# Nanobody variants against a polyhydroxyalkanoic acid system protein

The target is a polyhydroxyalkanoic acid system protein from Sphingomonadales.

Target sequence: MATPTVIDIPHTLGRDEAIRRMERGVGKLASHIPGGAATVTHSWPSAERLALTVATMGVEVPCTVDAEDNRLRVTLHLPGMVSLMSGPIAAIVEKQGERLMLDDKADRTI

Starting nanobody, numbered sequentially along the chain: QVQLQESGGGLVQPGGSLRLSCAASGFTSDNYITYWVRQAPEKGLEWVSTIDDTGDRTYYKDSVKGRFTVSRDNAKNTLYLQMNSLKPEDAAQYYCAKIDFSEGYLRLLSGDLGYRGQGTQVTVSS

Predicted complex (target, then binder):
Amino acid sequence: MATPTVIDIPHTLGRDEAIRRMERGVGKLASHIPGGAATVTHSWPSAERLALTVATMGVEVPCTVDAEDNRLRVTLHLPGMVSLMSGPIAAIVEKQGERLMLDDKADRTI
Amino acid sequence: QVQLQESGGGLVQPGGSLRLSCAASGFTSDNYITYWVRQAPEKGLEWVSTIDDTGDRTYYKDSVKGRFTVSRDNAKNTLYLQMNSLKPEDAAQYYCAKIDFSEGYLRLLSGDLGYRGQGTQVTVSS
């Protein structure tokens, strides 16, 4: 049975602000892929759920991001061989998600 | 100039314990996650455990949860893996690896581990 990789990214912003940051984050991904290394498609199945597919190097990773009051919940469906690296992938996704949540905070403290 | 050096492997009976160390040198930033992978002779690489850059979050493969503990000592630039209740299926060459999290996700999806040491052998004999 394939178990999805779940990453919880804590925040203190509340759900509505988290959704706004998700919208900005996916817009950056959709408009700019460094070096053309990956293709990202996305949709919003609900107001608080972002669905993404990241495709790179013949690998396709469906994922969802759910906004909650105190966290983002990222669910990755890593294909077989890539799932062997789920730990480091999860750690990277958490750090990138934390950066997205901190970016506006850093601007406000400048 | 960056270097990772694993140590602490050896021969142990089933149920025994070992503590692996991974000394890091030459790294000029702290934008890395650090993780353990292992490889048995007839198997591919298998992820074991990950710790983030601050040590606040740790991650484990299900089969080692409760038996293995990853930790780090940032003052010594050293990663540890405490392995308890060792089983024959844990026997492998163990490697520590570091990868920059700013672009590391694409590297991992393509099979690139980032920086990796030479490994240390863990043998579990009945």

All structures and binding outcomes here are computational predictions, and none has been measured.

## T50->Y and L109->G

Q: What happens when the starting binder receives T50->Y in CDR2 and L109->G in CDR3?

A: The pair is predicted to impair binding severely, so the start remains the incumbent. Binder T50 originally rests against target G87, and binder L109 against target T56. The variant cannot be placed reliably. Tyrosine may crowd the target helix while glycine removes hydrophobic contact, but their effects cannot be separated.

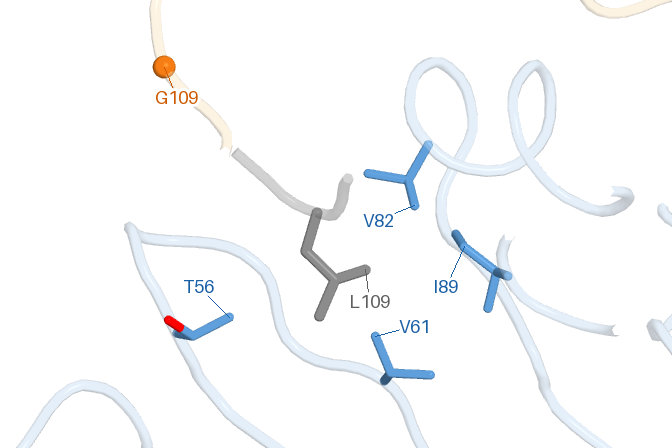
L109->G is overlaid on the earlier pose near target T56, V61, V82 and I89, with the old side chain gray, the new orange and the target blue. These views use one predicted model apiece and draw its polar contacts as dashes; a bond that most other predictions lack is treated as absent in the text.

## F101->S and Y105->T

Q: How does the binder fare with F101->S and Y105->T, two changes from aromatic to polar in CDR3?

A: The pair is predicted to be neutral and is not kept. Binder F101 lies against target I92, K95 and R99, whereas serine retains I92 and hydrogen-bonds to target Q96. Binder Y105 also meets target I92, which threonine only grazes. The new polar contacts may offset the lost packing.

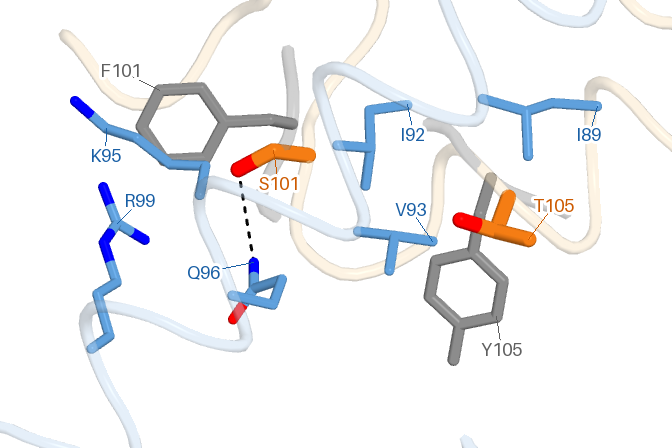
F101->S and Y105->T are shown with target I92, K95, Q96 and R99.

## S102->D

Q: What does S102->D, which adds a negative charge to CDR3, do?

A: Computed binding goes up, and this variant becomes the incumbent. Serine only brushes target Q96 and R99, while aspartate hydrogen-bonds to the first and forms a salt bridge with the second. Binder Y105 loses its contact with target I92. Better polar pairing with this end of the helix plausibly helps, though neither bond need be essential.

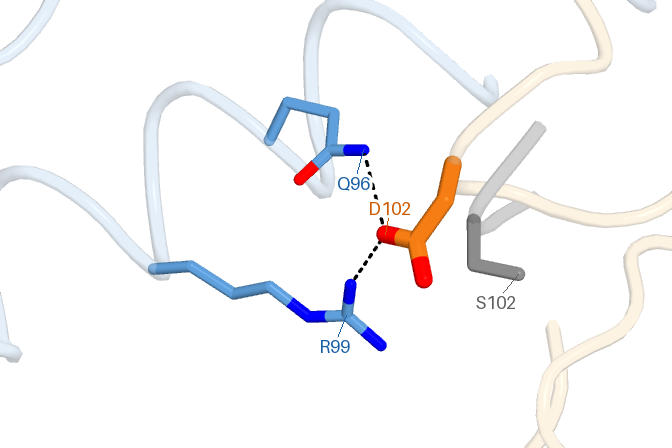
S102->D is shown with target Q96 and R99.

## D53->E and D100->I

Q: What follows from combining D53->E in CDR2 with D100->I in CDR3?

A: The predicted effect is negative, and the incumbent stays. The longer glutamate preserves binder D53's salt bridge to target K95. Binder D100 skims target I92, and isoleucine finds no lasting partner. Hydrogen bonds from binder N31 to target R99 and binder D102 to target Q96 disappear, despite gains elsewhere. Either mutation might be shifting the neighboring loops.

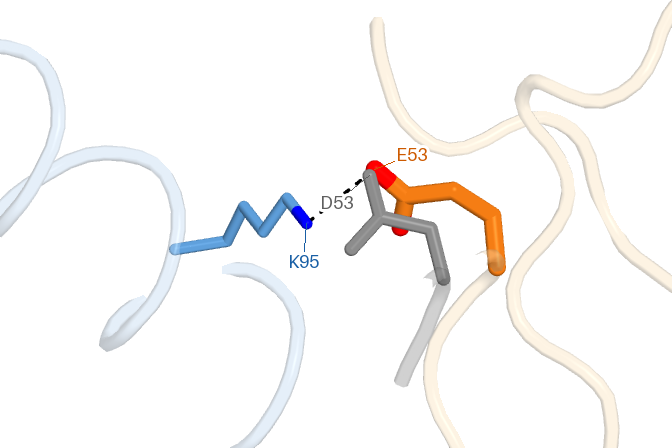
D53->E is shown with target K95.

## L109->Y

Q: How does CDR3 respond to the larger, aromatic side chain of L109->Y?

A: The mutation is predicted to be deleterious and is set aside. Binder L109 sits against T56 and V61 on the target's strands. With tyrosine, the modelled arrangement is too uncertain for contacts to explain the result. The ring may be hard to accommodate in the loop as it stands.

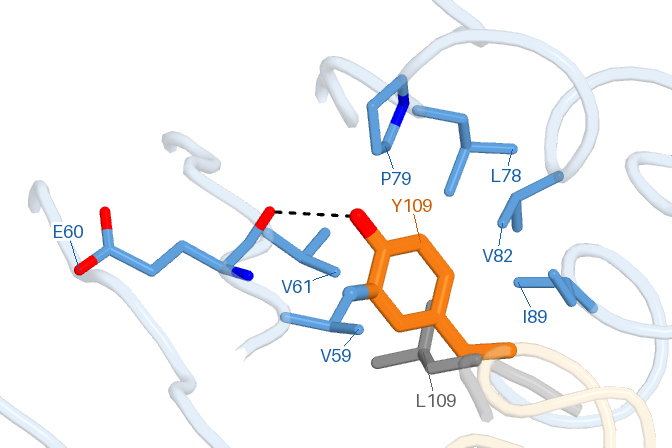
L109->Y is shown with target V59, V61, L78, V82 and I89.

## F101->D

Q: What comes of exchanging a CDR3 ring for an acid through F101->D?

A: Computed binding is essentially unchanged, so F101 stays. Aspartate gives up the ring's contact with target I92, forms salt bridges with target K95 and R99, and keeps the backbone hydrogen bond to target Q96. Meanwhile, binder D102 loses its bonds to Q96 and R99. The adjacent acids may be trading partners for no net gain.

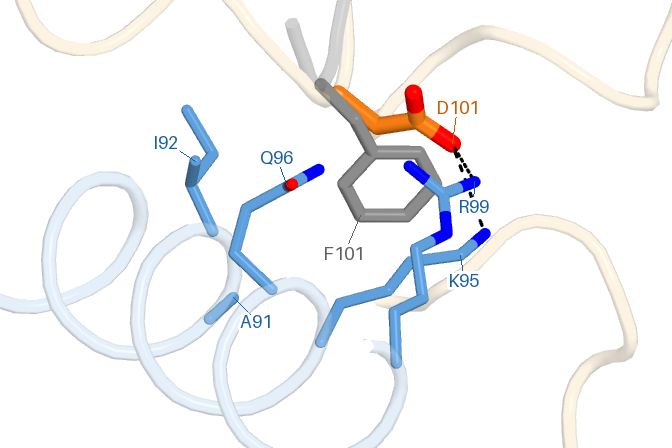
F101->D is shown with target I92, K95, Q96 and R99.

## Y59->E and F101->M

Q: What is the effect of Y59->E in CDR2 together with F101->M in CDR3?

A: Computed binding goes down sharply, and neither mutation is kept. Binder Y59 normally covers target A91 and hydrogen-bonds to target E94, while binder F101 lies along the same helix. The variant has no dependable placement. Glutamate could both lose the packing and repel E94, but methionine may share responsibility.

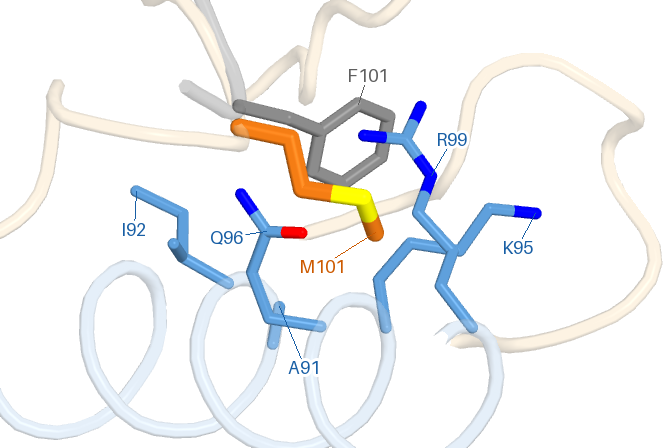
F101->M is overlaid on the earlier pose near target I92, K95, Q96 and R99.

## D102->T and L106->F

Q: How do D102->T and L106->F, both in CDR3, compare with the incumbent?

A: They are predicted to be neutral and are not carried forward. Threonine lacks binder D102's salt bridge to target R99 but has a backbone hydrogen bond to target Q96. Phenylalanine touches target A38, just as leucine does. The salt bridge therefore looks dispensable, unless the larger ring compensates for it.

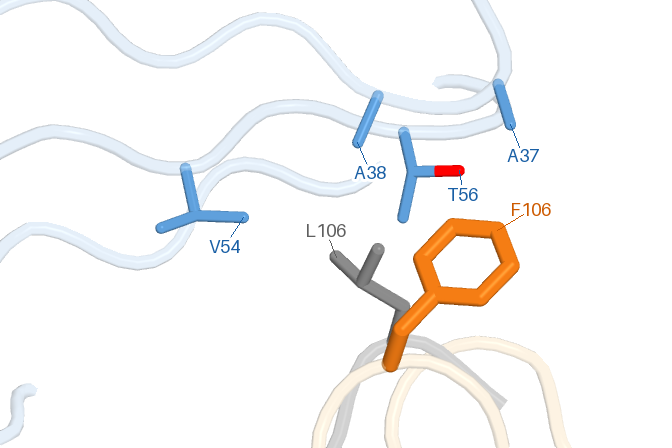
L106->F is shown with target A37, A38, V54 and T56.

## R57->Y

Q: What happens when R57->Y puts an aromatic residue in place of a basic one in CDR2?

A: The mutation is predicted to impair binding, so arginine stays. Binder R57 forms salt bridges with target E94 and E98, a helical turn apart. Tyrosine reaches both and hydrogen-bonds to E98, but it is uncharged. This acidic patch appears to favor a positive partner.

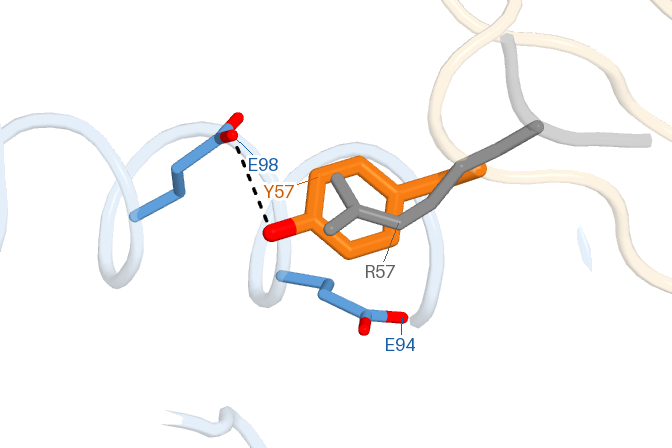
R57->Y is shown with target E94 and E98.

## L113->I

Q: Does moving a side-chain branch through L113->I in CDR3 matter?

A: The predicted effect is negligible, and the incumbent stands. Binder L113 rests on target M85, while isoleucine makes only glancing contact. Close packing from this position seems to contribute little.

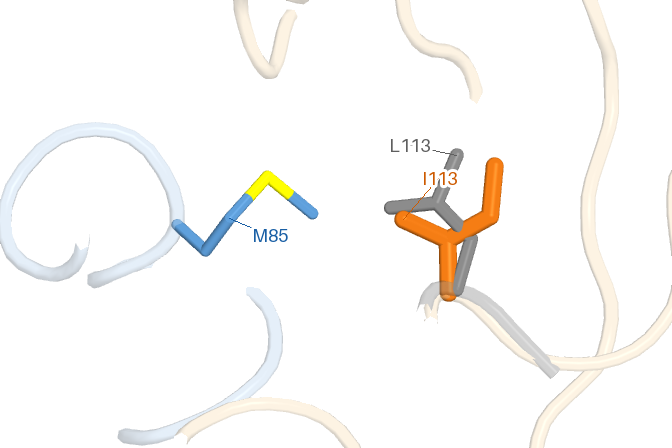
L113->I is shown with target M85.

## Y105->D

Q: What does Y105->D, which places an acid in the middle of CDR3, do?

A: Computed binding holds about level, and the mutation is not adopted. In the incumbent, binder Y105 lies against target L29 and V54, whereas aspartate meets target I92. Binder E103 gains contact with target P34, and binder D102 loses its hydrogen bond to target Q96. That so different a residue serves equally well suggests the ring adds little.

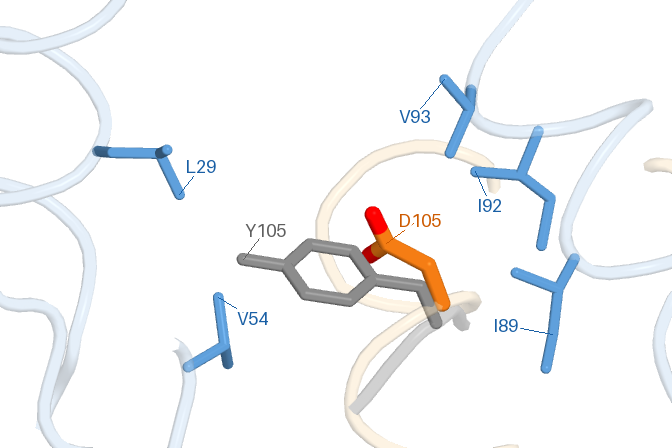
Y105->D is shown with target L29, V54, I89, I92 and V93.

## Y105->L and L109->Y

Q: What results when two CDR3 residues swap identities through Y105->L and L109->Y?

A: The pair is predicted to improve binding and joins S102->D in the new incumbent. Binder position 105 leaves target L29 and V54 for I89, I92 and V93, a hydrophobic helix face well suited to leucine. Binder Y109 keeps leucine's contacts with target T56 and V61 and adds V54 and I89.

Because L109->Y alone is predicted to be deleterious, its effect may depend on position 105. Perhaps the smaller L105 frees room near target V54 for the new ring. Y105->L is not tested alone, so its own share is unknown.

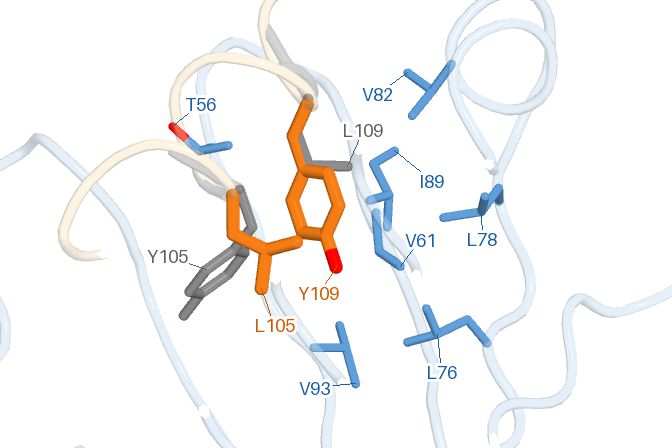
Y105->L and L109->Y are shown with target T56, V61, V82, I89 and V93.

## I99->Y

Q: How does the binder fare with I99->Y at the start of CDR3?

A: The predicted effect is strongly negative, and isoleucine stays. Binder I99 has only faint contact with target I92, and the variant settles into no reliable position. Losing so little contact hardly explains the drop. A bulky ring may instead disturb the base of the loop.

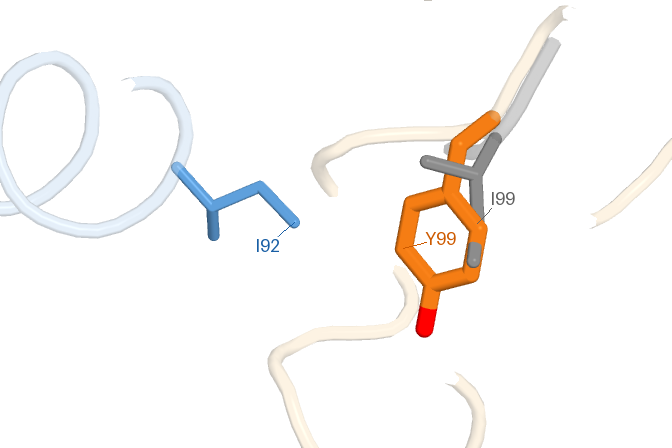
I99->Y is shown with target I92.

## I99->W

Q: What about I99->W at the same CDR3 position?

A: This too is predicted to be highly deleterious and is discarded. Again, isoleucine's light touch on target I92 gives way to an uncertain complex. Tryptophan and tyrosine differ in polarity but share bulk, which suggests that space here is limited.

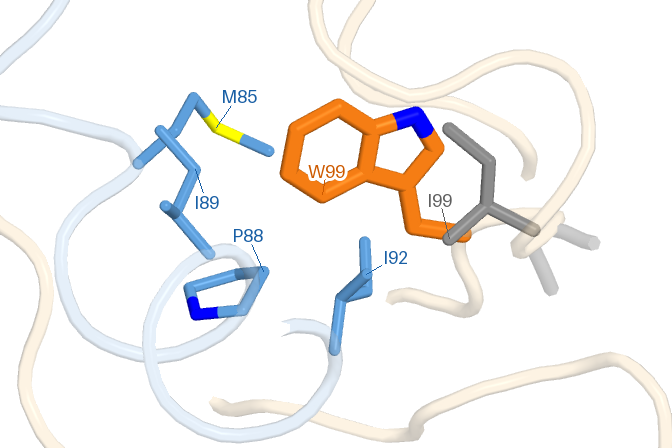
I99->W is shown with target M85, P88, I89 and I92.

## F101->V

Q: What is the effect of F101->V, which gives CDR3 a small branched side chain?

A: The mutation is predicted to be beneficial and enters the incumbent. Valine keeps phenylalanine's contact with target K95 and its backbone hydrogen bond to target Q96, but no longer reaches target I92. Binder D52 and D53 now close against K95, with D52 adding a salt bridge, while binder Y109 loses target T56.

Valine may give the CDR2 acids room while still supporting the lysine's hydrocarbon stem. Smallness alone seems insufficient, since the serine and aspartate variants are predicted to be neutral, albeit in other backgrounds.

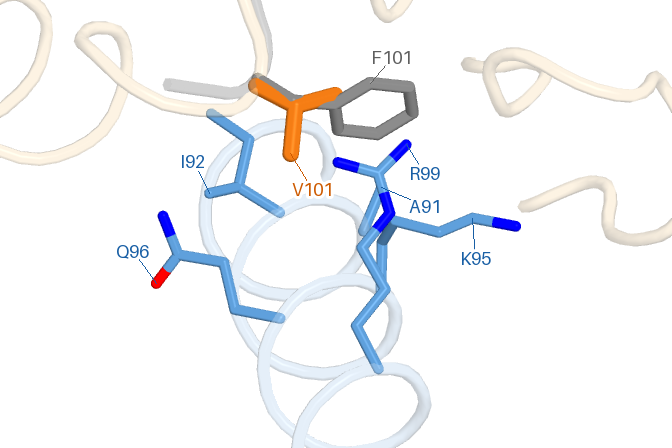
F101->V is shown with target I92, K95, Q96 and R99.

## Y109->L and S110->T

Q: What follows from the neighboring CDR3 mutations Y109->L and S110->T?

A: Computed binding goes down, and the incumbent is retained. Binder Y109 spans target V54, V61, V82 and I89, of which leucine reaches only V54 and V61. Binder position 110 shifts from target M57 to T56, and binder W47 gains a backbone hydrogen bond with target L84. Poorer filling of the hydrophobic patch is a plausible cause, though threonine may contribute.

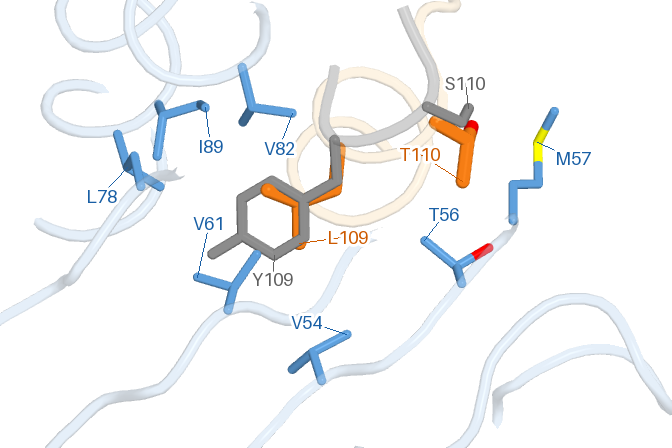
Y109->L and S110->T are shown with target V54, T56, M57, V61, V82 and I89.

## The design with F101->V, S102->D, Y105->L and L109->Y

The best design overall carries these four CDR3 mutations. It is predicted to bind far better than the start, and its interface is modelled with confidence.

Final sequence: QVQLQESGGGLVQPGGSLRLSCAASGFTSDNYITYWVRQAPEKGLEWVSTIDDTGDRTYYKDSVKGRFTVSRDNAKNTLYLQMNSLKPEDAAQYYCAKIDVDEGLLRLYSGDLGYRGQGTQVTVSS

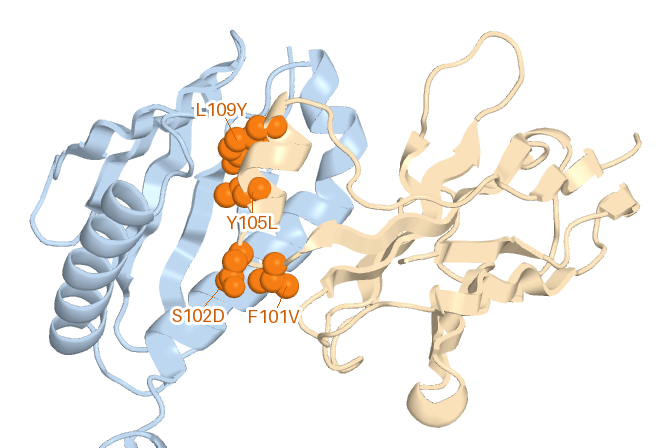
The final complex shows the target in pale blue and the binder in pale orange, with side chains that differ from the start as orange spheres.

## What this target wants from a binder

The predictions favor hydrophobic coverage of the target from M85 to V93 and across the adjoining strands. Binder Y35, W47 and L108 gather around target P88, although no variant tests them. An aliphatic binder L105 against target I89 and V93 pairs well with an aromatic binder Y109 reaching target V54, V61 and V82, so these positions are best chosen together.

Farther along the helix, the predictions favor complementary charge: a basic binder R57 for target E94 and E98, and acidic binder D52 and D53 for target K95. Binder Y59 combines packing on target A91 with a hydrogen bond to E94, and binder position 101 does best with a compact, nonpolar valine. Aspartate is favored over serine at binder position 102, though its direct contacts do not persist in the final model.

The predictions argue against large aromatics at binder position 99, losing the charge at 57, and tyrosines at both 105 and 109. They also disfavor T50->Y with L109->G, Y59->E with F101->M, D53->E with D100->I, and Y109->L with S110->T, without showing which member of each pair is responsible.